The target is a DUF4258 domain-containing protein from Entotheonella, possibly just one domain of it.

Target sequence: MQWPDWWEWELEISPHVEKRMGDRDFTEIDLRTMLENADAYRTDVVEGRWLIETQHRRNRWHVIVEPDPVESLLVVITAYPVDR

Starting nanobody, numbered sequentially along the chain: QVQLQESGGGSVQPGGSLTLSCAASGYTFSHLSLGWFRQAPGKENEGVAAIASNGVTTTYADSVKGRFTISRDNAKDTVYLRMNSLKPEDTAIYYCASAELYVFHAPDYDYWGQGTQVTVSS

Every structure and binding outcome here comes from prediction, and none from measurement.

The first round applies Thr59→Asn/Tyr102→Arg to the starting nanobody, our initial template. Thr59, in CDR2, rests on the target's Val45 and Val46, while Tyr102, in CDR3, lies against Val46 and makes a backbone hydrogen bond to the target's Arg49. Predicted binding is reduced, and both mutations are dropped. The complex cannot be placed reliably, but more polar side chains plausibly suit the valines poorly.

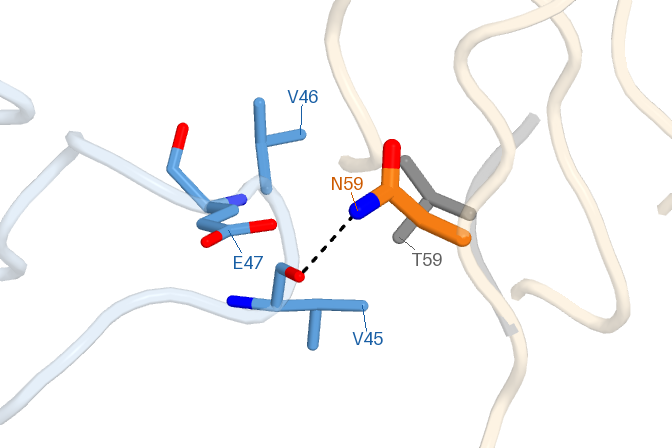
Thr59→Asn near target Val45, Val46 and Glu47, with the old side chain gray, the new one orange and the target's residues blue. Each close-up shows one of several predicted models, with close polar atoms joined by dashes; some don't hold up in repeat predictions, and the text doesn't count them.

Next comes Tyr102→Asp/Asp108→Asn. Tyr102 covers the target's Val46, and Asp108, also in CDR3, forms salt bridges with the target's Arg20 and Arg24 and hydrogen bonds with His16 and Thr78. The variant underperforms in silico and is set aside. No dependable binding geometry emerges. Either putting a charge against a valine or removing one from between the arginines could be responsible.

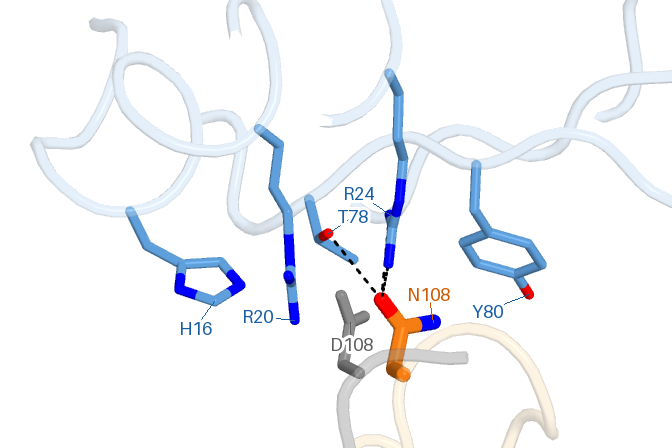
Asp108→Asn among target His16, Arg20, Arg24, Thr78 and Tyr80.

Leu101→Ile alters a CDR3 residue that leans on the target's His16. The modelled interaction gets stronger, and this becomes the template. Ile101 touches the same histidine, so the contacts do not explain the gain. Isoleucine branches closer to the backbone, which may steady the loop or fit the surface more closely.

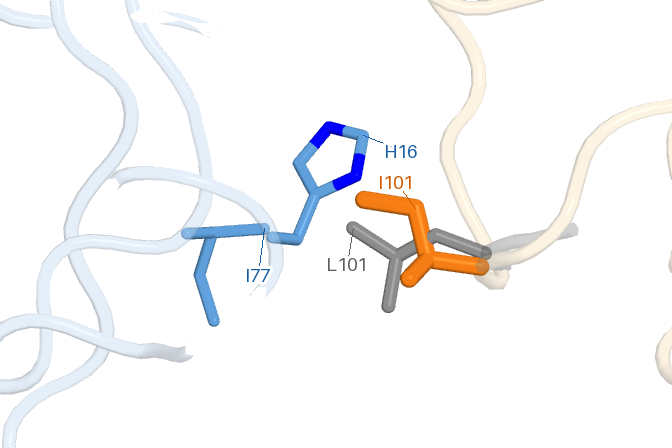
Leu101→Ile beside target His16 and Ile77.

In CDR1, Leu32→His replaces a residue with no lasting contact to the target. Predicted binding is essentially unchanged, and the template keeps leucine. His32 also stays clear of the target, which probably explains why it matters so little.

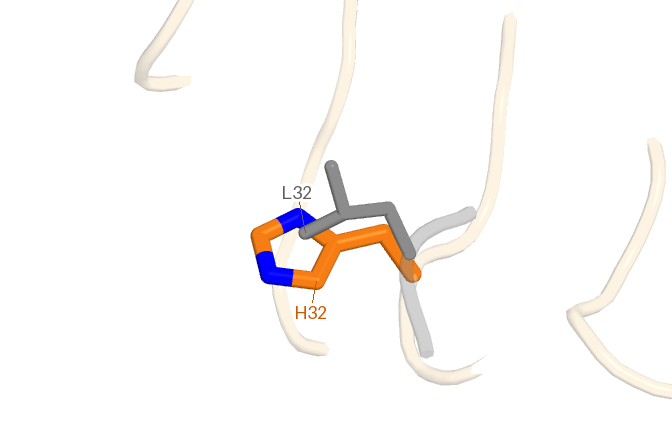
Leu32→His, with no target residue near enough to draw.

The following round tests Glu100→Gly/Phe104→Ile in CDR3. Glu100 has a salt bridge to the target's Lys19, and Phe104 lies on the target's Val45. This is a much poorer predicted binder, so neither mutation is kept. Its position on the target is uncertain. Glycine removes a charge and may loosen the loop, while isoleucine offers less surface than an aromatic ring, and the two effects cannot be separated.

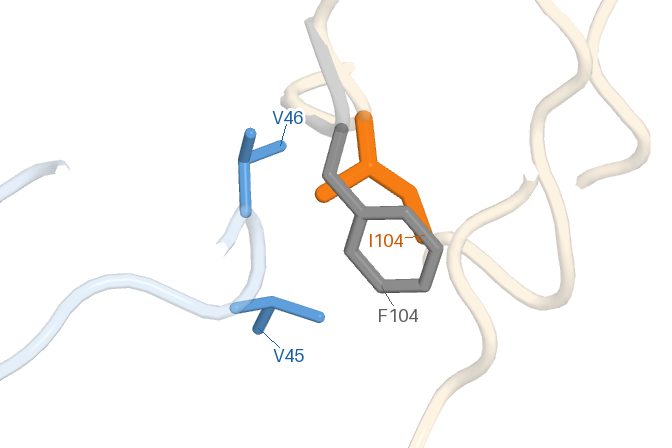
Phe104→Ile near target Val45 and Val46.

Thr59→Leu/Asp110→Tyr changes the threonine on the target's Val45 and Val46, along with a CDR3 aspartate paired with the target's Arg20. The pair is expected to reduce affinity sharply, and the template stands. The prediction settles on no reliable arrangement. Tyrosine cannot replace the salt bridge, and leucine, although hydrophobic, may be the wrong shape for the space threonine fills.

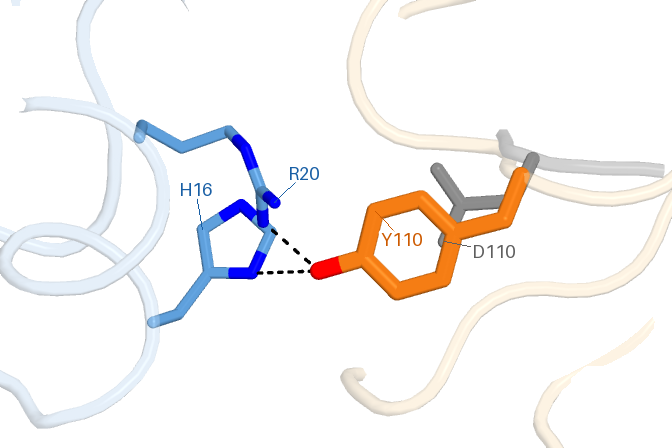
Asp110→Tyr near target His16 and Arg20.

With Ile101→Asp/Asp108→Glu, the round changes the side chain resting on the target's His16 and the acid that binds the target's Arg20, Arg24, His16 and Thr78. The modelled interaction gets weaker, and both are discarded. Glu108 keeps the aspartate's contacts, and Asp101 even adds a hydrogen bond to His16, so no lost contact accounts for the result. Shielding a new charge from water at 101, or accommodating a longer acid at 108, may be costly.

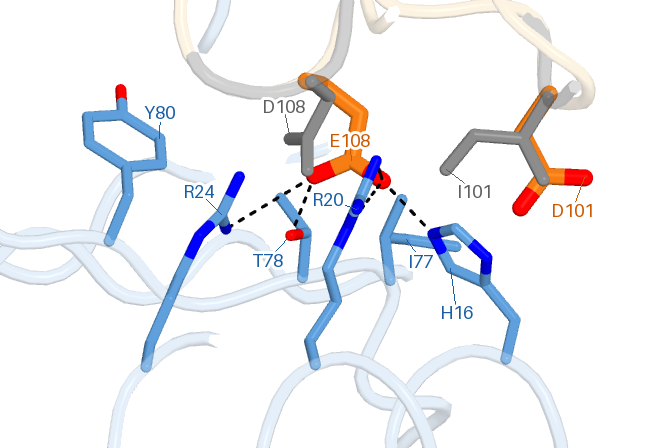
Ile101→Asp/Asp108→Glu with target His16, Arg20, Arg24, Ile77, Thr78 and Tyr80.

Thr57→Arg/His105→Thr spans CDR2 and CDR3. Thr57 has no regular partner, whereas His105 hydrogen-bonds to the target's Asp44 and Tyr80 and sits against Ile64 and Tyr80. Predicted binding is improved, and both mutations enter the template. Arg57 reaches the backbone of the target's Glu47 with a hydrogen bond, despite approaching the like-charged Arg49. Thr105 retains only the packing on Tyr80. The arginine's reach may outweigh those losses, though this round does not isolate it.

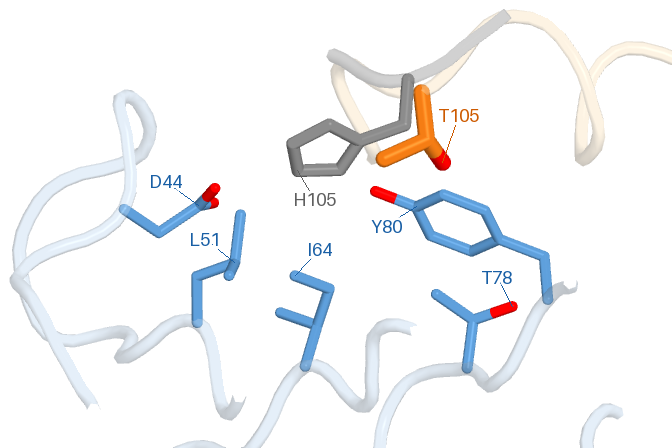
His105→Thr with target Asp44, Leu51, Ile64, Thr78 and Tyr80.

Arg57→Glu/Asp108→Asn then alters the arginine bonded to the target's Glu47 and the aspartate bridging the target's Arg20 and Arg24. The design underperforms badly in silico and is not retained. Glu57 makes no stable contact. Asn108 hydrogen-bonds to Arg24 and Thr78, but the salt bridges and the bond to His16 are gone. A neutral amide is probably a weak substitute in so positive a site, although the loss at 57 may contribute too.

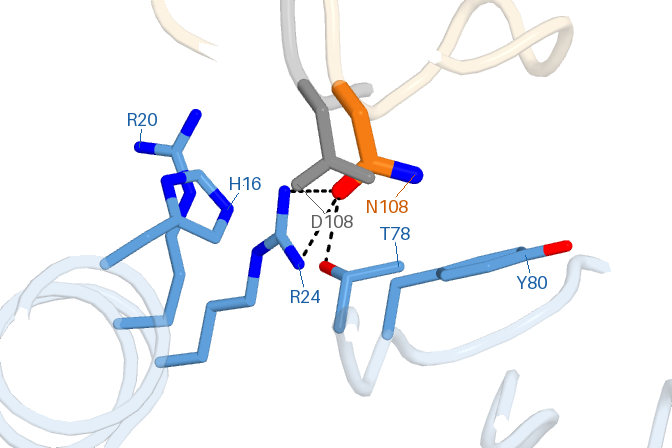
Asp108→Asn alongside target His16, Arg20, Arg24, Thr78 and Tyr80.

His31→Ser/Glu100→Asp involves a CDR1 residue and a CDR3 residue, neither of which holds the target consistently in the current template. The result is a better predicted binder and takes over as template. Ser31 still has no steady partner, but Asp100 hydrogen-bonds to the target's His16 and forms a salt bridge with Lys19. The shorter acid seems to position its charge better, though a contribution from Ser31 cannot be excluded.

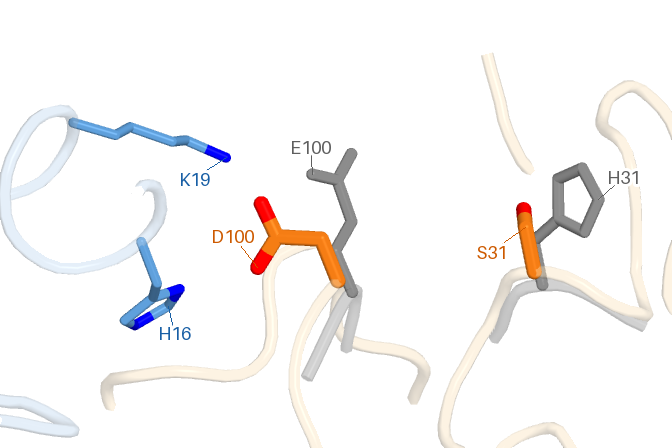
His31→Ser/Glu100→Asp, with target His16 and Lys19.

Thr105→Lys replaces the small side chain lying against the target's Tyr80. Predicted binding is greatly reduced, so threonine stays. Lys105 still touches Tyr80, and the binder's Ile101 gains contact with the target's Ile77, leaving no obvious explanation in the contacts. A long, charged side chain may be hard to accommodate beside the aromatic ring.

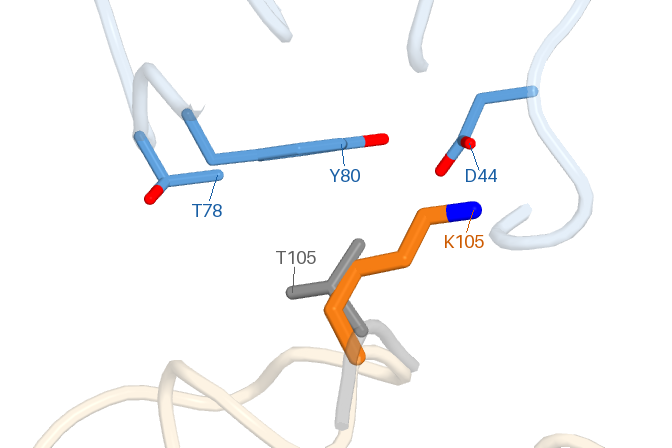
Thr105→Lys near target Asp44, Thr78 and Tyr80.

In Asp100→Asn/Ile101→Leu, the outgoing aspartate binds the target's His16 and Lys19, and the isoleucine rests on His16. The modelled interaction gets much weaker, and the template is unaltered. Asn100 only grazes His16, while Leu101 keeps its packing. The binder's Pro107 gains contact with the target's Tyr80, but the template's salt bridges from Arg57 to target Glu66 and from Asp110 to target Lys19 disappear. Losing the charge probably hurts, as may undoing the earlier gain from isoleucine.

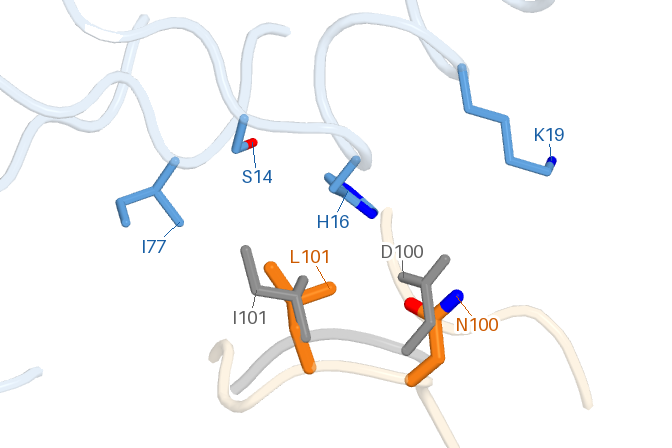
Asp100→Asn/Ile101→Leu with target Ser14, His16, Lys19 and Ile77.

Val103→Gln changes a CDR3 residue that only brushes the target's Arg49 and Ile77. It is expected to reduce affinity considerably and is left behind. Gln103 skims a wider area, including the target's Asp44, Val46, Ile64 and Thr78, without gripping any of it, and the binder's Ile101 picks up the target's Ile77. The contacts say little here, but a compact, nonpolar valine may help shape the loop.

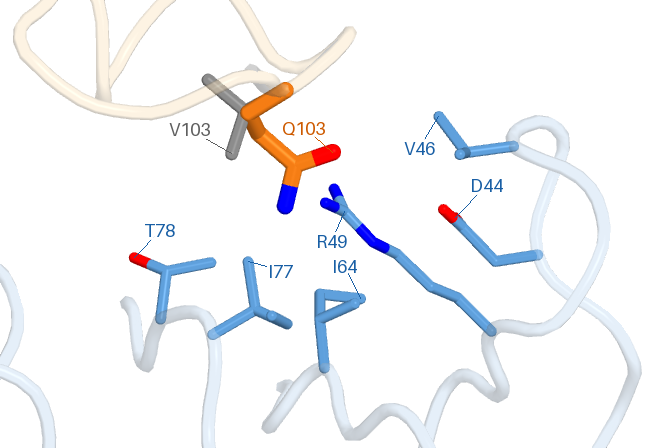
Val103→Gln among target Asp44, Val46, Arg49, Ile64, Ile77 and Thr78.

Asp100→Thr/Val103→Leu combines changes to the acid holding the target's His16 and Lys19 and the valine lightly touching the target's Arg49 and Ile77. This variant falls far short of the template in silico and is dropped. Thr100 loses the hydrogen bond and salt bridge, and Leu103 makes only glancing contacts. The missing charge is a plausible cause, and leucine's extra bulk could add to it.

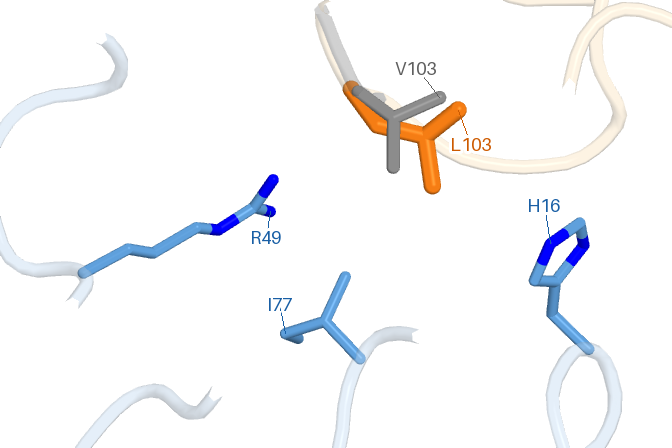
Val103→Leu near target His16, Arg49 and Ile77.

Thr105→His returns the starting residue to the position where threonine meets the target's Tyr80. The modelled interaction gets stronger, and histidine joins the template. His105 packs on Tyr80, and the binder's Ile101 now also reaches the target's Ile77. That extra contact arose in poorer variants too, so the fit of a flat ring against tyrosine is a likelier reason. The result also suggests that Arg57 drove the earlier gain from Thr57→Arg/His105→Thr.

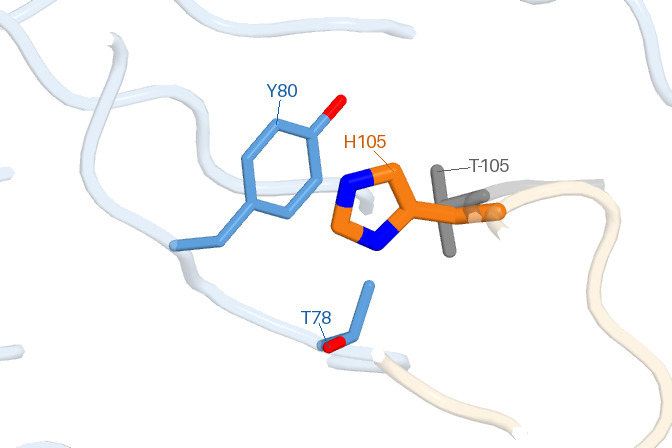
Thr105→His beside target Thr78 and Tyr80.

Arg57→Phe/His105→Met replaces the arginine that binds the target's Glu47 backbone and Glu66 side chain, and the histidine on the target's Tyr80. Predicted binding drops steeply, and neither mutation goes forward. Phe57 finds no lasting partner, while Met105 stays against Tyr80. Phenylalanine cannot supply arginine's polar bonds, and a flexible methionine may fit less well than a ring, so either could be at fault.

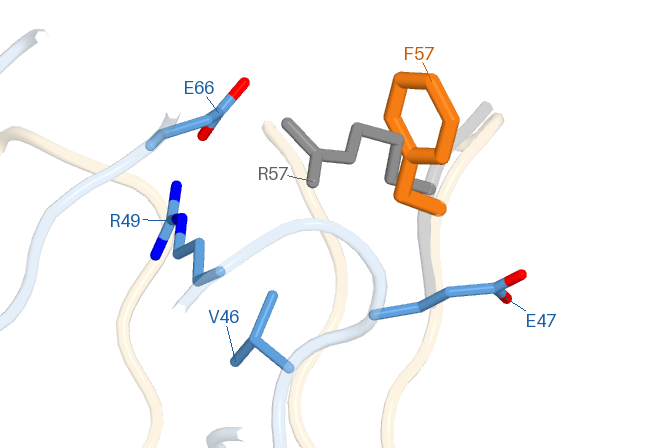
Arg57→Phe near target Val46, Glu47, Arg49 and Glu66.

Val103→Thr swaps a methyl group for a hydroxyl on a residue that just grazes the target's Arg49, Ile77 and Thr78. The variant is a far poorer predicted binder, and valine remains. Thr103 brushes only Arg49, although the binder's His105 gains a hydrogen bond to the target's Asp44 and packing on Asp44 and Ile64. Because threonine and valine are so alike in shape, added polarity is the likely cost.

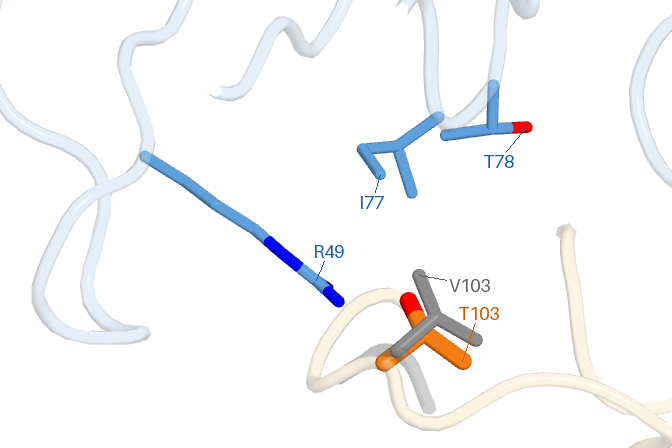
Val103→Thr near target Arg49, Ile77 and Thr78.

The best design overall is the template obtained with Thr105→His, which differs from the starting nanobody by His31→Ser/Thr57→Arg/Glu100→Asp/Leu101→Ile. Its interface is modelled with confidence, and it far outperforms the start in silico.

Final sequence: QVQLQESGGGSVQPGGSLTLSCAASGYTFSSLSLGWFRQAPGKENEGVAAIASNGVRTTYADSVKGRFTISRDNAKDTVYLRMNSLKPEDTAIYYCASADIYVFHAPDYDYWGQGTQVTVSS

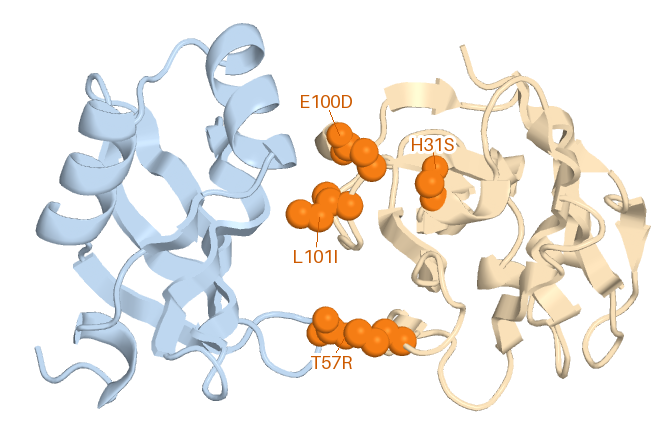
The final complex, with the target pale blue, the binder pale orange and the side chains that differ from the start as orange spheres.

The predictions favor a binder whose CDR3 presents acids to the target's basic helical face. Asp100 meets His16 and Lys19, Asp108 meets His16, Arg24 and Thr78, and Asp110 meets Lys19 and Arg20. Every variant that neutralized one of these positions fared worse, although each carried another mutation. From CDR2, arginine at 57 is favored, reaching the target's Glu47 backbone and Glu66.

Around these charges, the models prefer closely fitted, uncharged side chains: Ile101 on the target's His16 and Ile77, His105 on its Tyr80, and Thr59, Tyr102 and Phe104 over its Val45 and Val46. Backbone hydrogen bonds from the binder's Tyr102 and Pro107 secure the target's Arg49 and Arg24. Position 103 appears to need a small, nonpolar valine despite its slight contact, while CDR1 positions 31 and 32 make no steady contact at all.

The predictions argue against removing the acids, replacing Arg57 with an acid or an aromatic, putting lysine at 105, making 103 polar or bringing charge onto the valine patch. They also show that extra contacts alone do not make a better predicted binder.